Tuning a minibinder against a Frankia recombinase domain

The starting design is a 77-residue minibinder that lays its first and third helices against a mostly helical patch of its target, a resolvase/invertase-type recombinase catalytic domain-containing protein from Frankia.

Target sequence: MTTARSAAFGYIAVQHADEAEIEQFHDELMAYAKDHTLAIVEIYVDRRIIPGSLLRPGLDILISSLKEYDSARVLVPTADHLSPADSVRTAILAHLTALRAVVVVTA

Starting design: SYEGLSPAEQPREIAIELGLHLLKALAKDVGEEEAERGVEELREFRRKNPNATAFELAEETDRLMDRAKERFEAKNQ

The two are predicted to dock like this:
Amino acid sequence: MTTARSAAFGYIAVQHADEAEIEQFHDELMAYAKDHTLAIVEIYVDRRIIPGSLLRPGLDILISSLKEYDSARVLVPTADHLSPADSVRTAILAHLTALRAVVVVTA
Amino acid sequence: SYEGLSPAEQPREIAIELGLHLLKALAKDVGEEEAERGVEELREFRRKNPNATAFELAEETDRLMDRAKERFEAKNQ
Repeated sequence: MTTARSAAFGYIAVQHADEAEIEQFHDELMAYAKDHTLAIVEIYVDRRIIPGSLLRPGLDILISSLKEYDSARVLVPTADHLSPADSVRTAILAHLTALRAVVVVTA
Repeated sequence: SYEGLSPAEQPREIAIELGLHLLKALAKDVGEEEAERGVEELREFRRKNPNATAFELAEETDRLMDRAKERFEAKNQ
């Protein structure tokens, strides 16, 4: 076993459910992971997010999955995927950091 | 609800709101009783620590989620 507790996850959030855009982001995260010798456990997607809202089922599952690891990387295409609103993004980053996740912006 | 808060206050309020949400969502895993106990504990932590940062609230959320799961597992082993 090369590593027991290291993992990478992807997270994509879009305000409009444009499936071609989501597939492009997905492919970008997979390419990044390949280039950096990371094993993607899962890529979670939230569609139709509302800025300022915490209703993000994909993020909920991501956080639940992260609790099963000592640390992991969380790959996002841009920081806006965590939220375009600064205060919401800061709060989400606080929770990810508390789980010892390292957020990586791939673009 | 957040528009009247300073930039430092907004992330703290959102972090605890997210923490409460995450603890409530645990009910699917640990049942309503243990999830609601965790929710009550996070609210109490905030009352006892009114200056807790967003990170400190997130750390406590993580700890309380672990405690709720431990209590559930102890009851069901």

On binder helix 1, P11, I14, E17, L18 and L22 cover target L54, I63 and several residues from S87 to H95, while Q10, H21 and the A15 backbone hydrogen-bond to target S87, D60 and H95, respectively. On helix 3, F55, A58 and T61 meet the target between A94 and A98, and D62, M65 and D66 gather around target K67. All structures and shifts in binding here are computed, and none has been checked by measurement.

1. Binder I14 rests against target L54, S87, V88 and A91, and binder F55 against target T97 and A98. In what direction, if any, would I14L with F55L move binding?

Prediction: Upward, and both changes are carried forward. The leucines keep those contacts except A91, while binder L18 gains target L54 and binder E59 gains target A98. Leucine's shape may let the helices settle more snugly, though neither change can be credited alone.

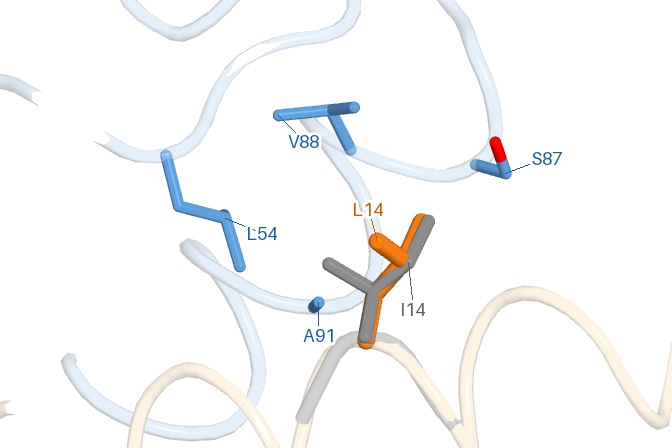
I14L beside target L54, S87, V88 and A91, with the old side chain gray, the new one orange and target residues blue. Here and below, any dashes link polar atoms that lie close in one sampled model; the text counts only contacts that most of the models share.

2. Binder L14 now meets target L54, S87 and V88, and binder M65 lies along target K67. Were the binder to carry L14A and M65Q, how would it fare against the best design so far?

Prediction: Likely on par, so neither change is kept. A14 only grazes the patch, while Q65 still lies along K67. The contacts do not explain why shrinking residue 14 costs so little.

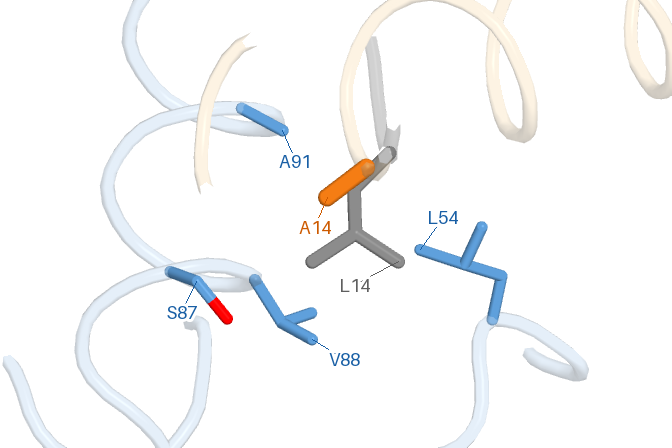
L14A beside target L54, S87, V88 and A91.

3. Binder E17 leans on target L54, and binder A54, in helix 3, just brushes target A94. Does binding get worse or better with E17D and A54M?

Prediction: Much worse, most likely, and the pair is dropped. The binder cannot be placed reliably on the target. Methionine may be too bulky, or the shorter aspartate may weaken helix 1; this design cannot separate the two.

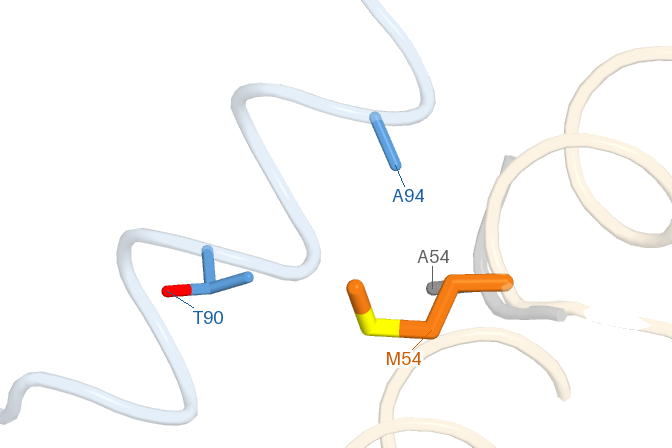
A54M beside target T90 and A94.

4. Binder A58, in helix 3, nestles against target A94 and H95. Which way, if any, would A58L move binding?

Prediction: Sharply downward, so alanine stays. No dependable bound arrangement emerges. The helices probably approach so closely here that a methyl group fits but a leucine forces them apart.

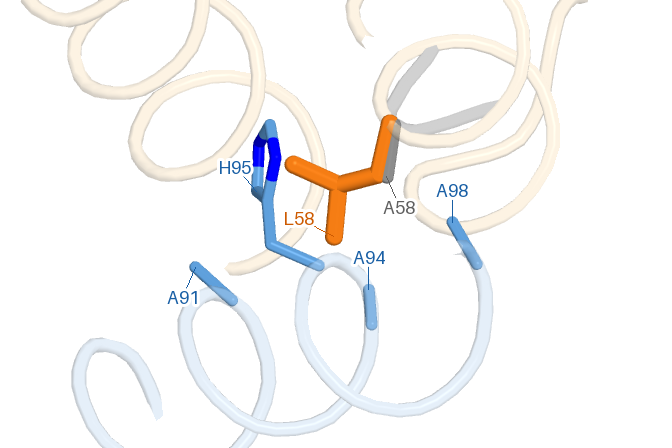
A58L, overlaid on the earlier design's pose, with target A91, A94, H95 and A98.

5. Binder L18 sits among target L54, I92 and H95, and binder L55 meets target T97 and A98. With L18K and L55I, how would the binder compare with the best design so far?

Prediction: Likely far worse, and both leucines remain. The binder's position becomes uncertain. Putting lysine's charge into a hydrophobic patch is a plausible cause, although the beta-branched isoleucine could also suit helix 3 poorly.

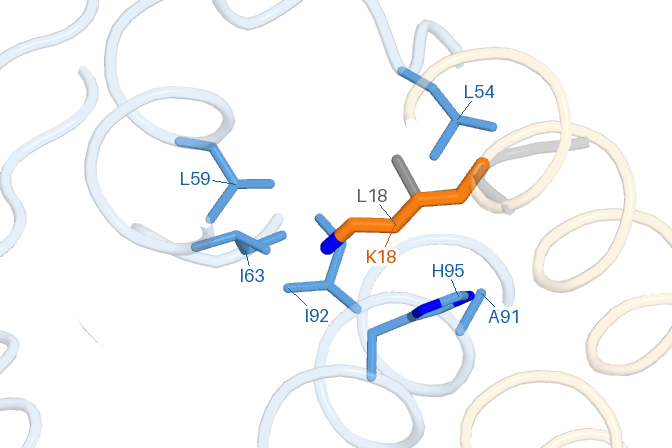
L18K, overlaid on the earlier design's pose, with target L54, L59, I63, A91, I92 and H95.

6. Binder N51 lies in a loop and makes no lasting contact with the target. Can you tell whether binding gets worse or better with N51G?

Prediction: Most likely neither, and the change is set aside. Glycine makes no lasting contact either, and the loop seems to tolerate its flexibility.

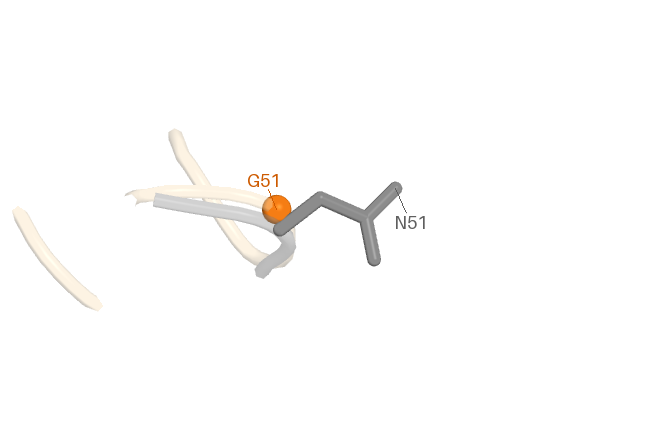
N51G, with no target residue near enough to draw.

7. Binder A25, in helix 1, has no consistent partner on the target. In what direction, if any, would A25I move binding?

Prediction: Upward, and A25I joins I14L and F55L in the best design so far. I25 reaches target D60, although binder D62 loses its contact with target L99. The larger side chain probably extends the surface that helix 1 covers.

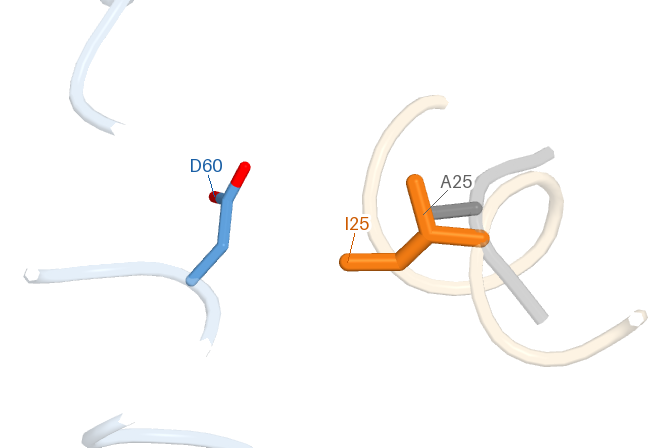
A25I beside target D60.

8. With I25 in place, binder loop residue N51 still has no regular target contact. How would N51G fare against this new best design?

Prediction: Likely on par, so asparagine stays. G51 again finds no partner, suggesting that this position contributes little to the interface.

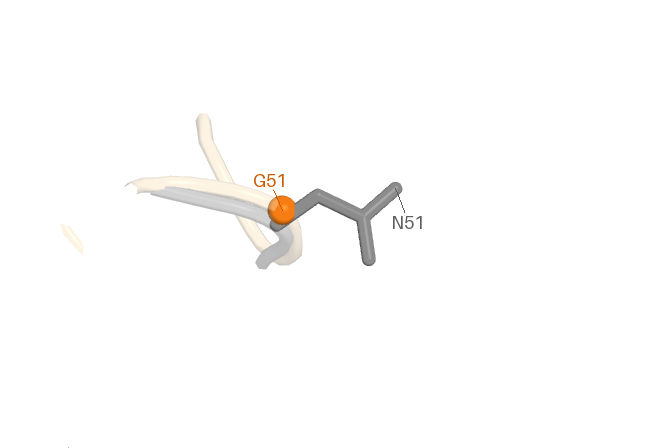
N51G, with no target residue within drawing range.

9. Binder M65, in helix 3, lies along target K67. Does binding get worse or better with M65Y?

Prediction: Much worse, most likely, and methionine is retained. Y65 still meets K67, but the binder shifts: its E17 leaves target L54, its E59 leaves target A98, and its K69 loses a salt bridge to target E68. The rigid ring apparently cannot fit where a flexible chain does without displacing the binder.

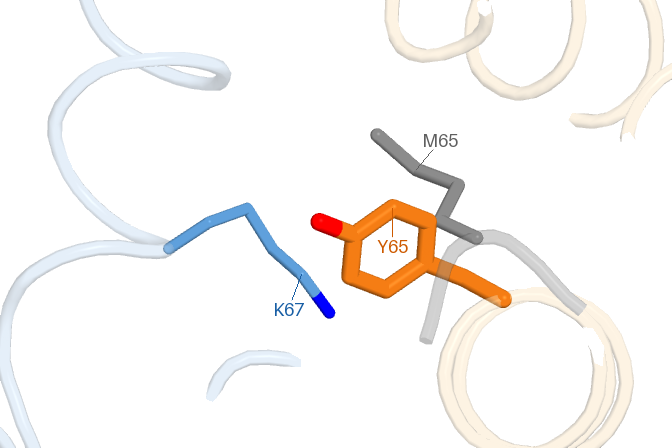
M65Y beside target K67.

10. Binder A8, early in helix 1, makes no persistent target contact. Which way, if any, would A8K move binding?

Prediction: It stays put, and the change is not adopted. K8 does not engage the target either, so its charge probably stays in the solvent.

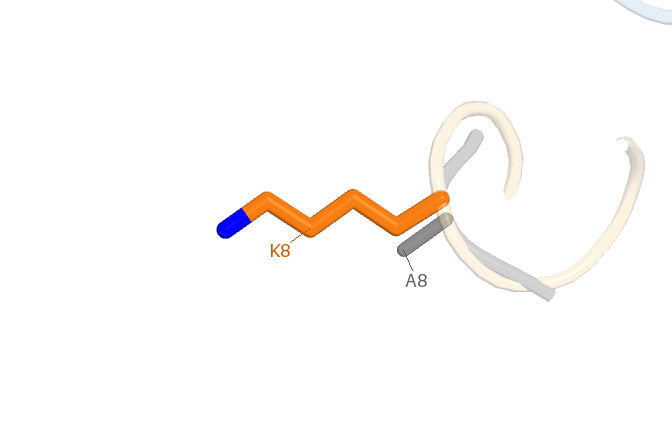
A8K, with no target residue close enough to show.

11. In binder helix 1, E17 touches target L54, and L18 presses against target I92 and H95. Were the binder to carry E17P and L18A, how would it compare with the best design so far?

Prediction: Likely far worse, and both are discarded. No trustworthy placement is found. Proline can break the helix and alanine removes much of a hydrophobic contact, so either or both could be responsible.

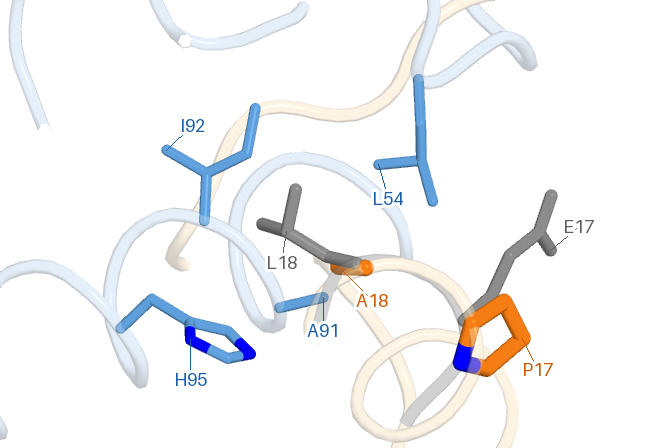
L18A and E17P, overlaid on the earlier design's pose, with target L54, A91, I92 and H95.

12. Binder L14 covers target L54, S87 and V88, while binder A15 has a backbone hydrogen bond to target H95. Is binding worse or better with L14A and A15V?

Prediction: Worse, most likely, so neither is kept. A14 only skims its neighbors; V15 keeps the hydrogen bond and adds contact with target A91 and H95, but binder L55 loses its contact with target A94. Since L14A is tolerated in design 2, valine may be wedging the helices apart, though neither change is tested alone.

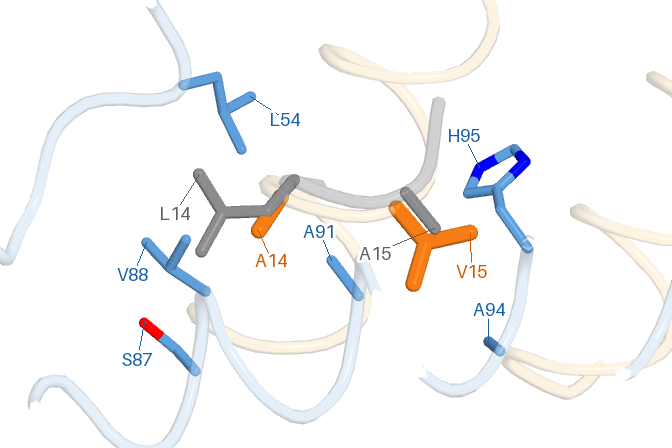
L14A and A15V beside target L54, S87, V88, A91, A94 and H95.

13. Binder D62, in helix 3, holds target K67 through a salt bridge and a backbone hydrogen bond. In what direction, if any, would D62S move binding?

Prediction: In neither direction, and aspartate stays. Serine keeps the backbone bond and replaces the salt bridge with a hydrogen bond. A neutral polar group may suffice, perhaps because binder D66 also offers K67 a negative charge.

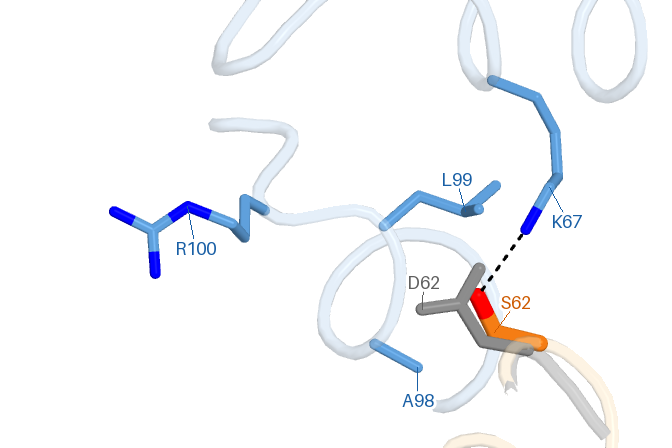
D62S beside target K67, A98, L99 and R100.

14. Binder E17 rests on L54 in a target loop. How would E17D alone fare against the best design so far?

Prediction: Likely on par, and glutamate remains. The shorter D17 scarcely reaches L54, so that contact appears dispensable. This points to A54M as the likelier problem in design 3, although that design lacks I25.

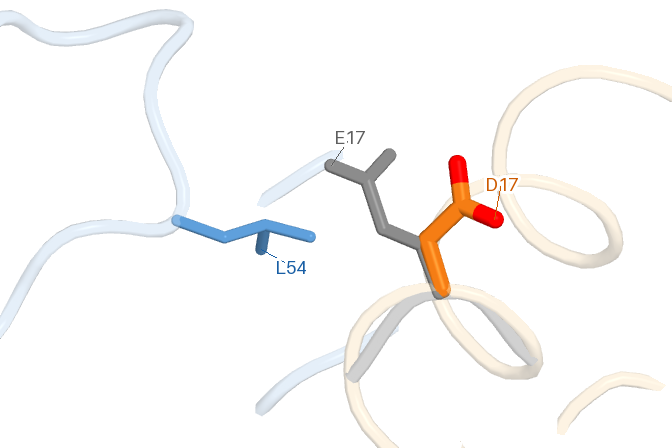
E17D beside target L54.

15. Binder G19, in helix 1, makes only glancing contact with target H95. Does binding get worse or better with G19Y?

Prediction: Much worse, most likely, so glycine stays. The modelled complex has no reliable arrangement. There is probably too little room near H95 for an aromatic ring.

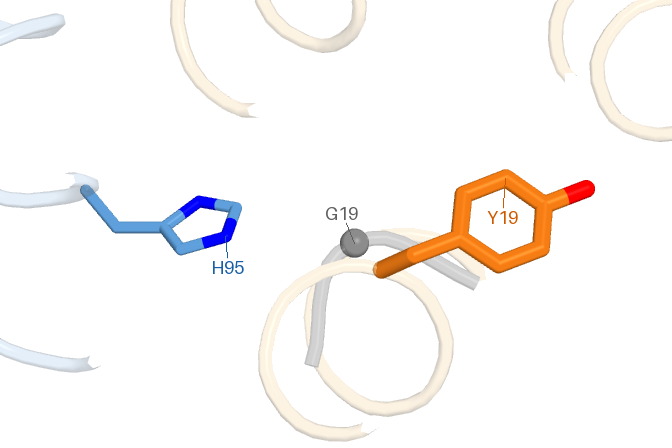
G19Y, overlaid on the earlier design's pose, with target H95.

16. Binder D62 and D66 both form salt bridges to target K67, and D62 adds a backbone hydrogen bond. Which way, if any, would D62P with D66S move binding?

Prediction: Steeply downward, and the pair is rejected. P62 touches target L99 instead, and S66 has no stable partner, so both positions lose K67. That loss, distortion of helix 3 by proline, or both may explain the fall.

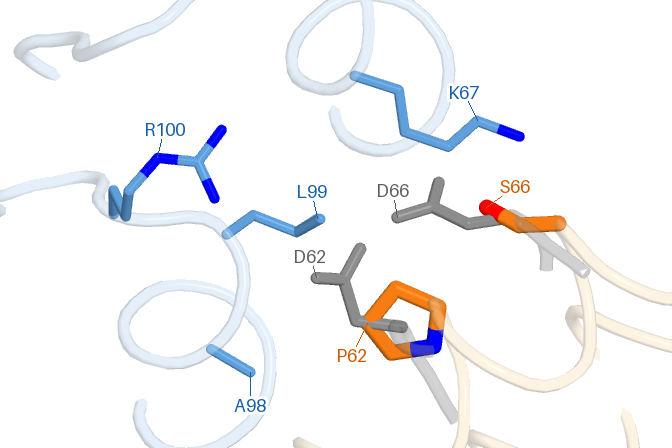
D62P and D66S beside target K67, A98, L99 and R100.

The best design overall is design 7, which carries I14L, A25I and F55L. It is predicted to bind better than the starting design, and its interface is modelled with confidence.

Final design: SYEGLSPAEQPRELAIELGLHLLKILAKDVGEEEAERGVEELREFRRKNPNATALELAEETDRLMDRAKERFEAKNQ

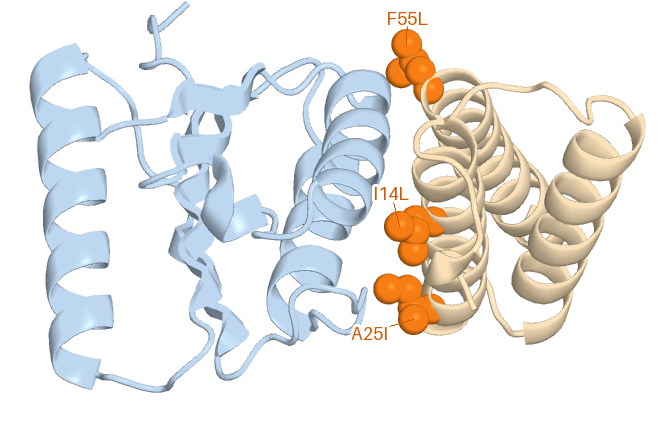
The whole final complex, with the target pale blue, the binder pale orange and side chains that differ from the start as orange spheres.

For this target, the predictions favor two intact helices presenting medium-sized hydrophobic side chains. On binder helix 1, that means leucine at 18 against target I92 and H95, leucine at 22 against target I63 and H95, and isoleucine at 25 reaching target D60. Leucines at binder 14 and 55, favored as a pair, cover target L54, S87 and V88 and target A94 and T97, respectively.

Around this core, binder Q10 and H21 supply hydrogen bonds, though neither is varied. Target K67 appears to suit a flexible chain at binder 65 and polar partners at 62 and 66, with serine sufficient at 62. Binder positions 8 and 51 tolerate the changes tried, and 17 accepts aspartate.

The predictions favor small residues at binder 19 and 58, and less certainly at 15 and 54. They argue against tyrosine at 65 and, on the evidence of paired changes only, against charging or shortening L18 and placing proline at 17 or 62.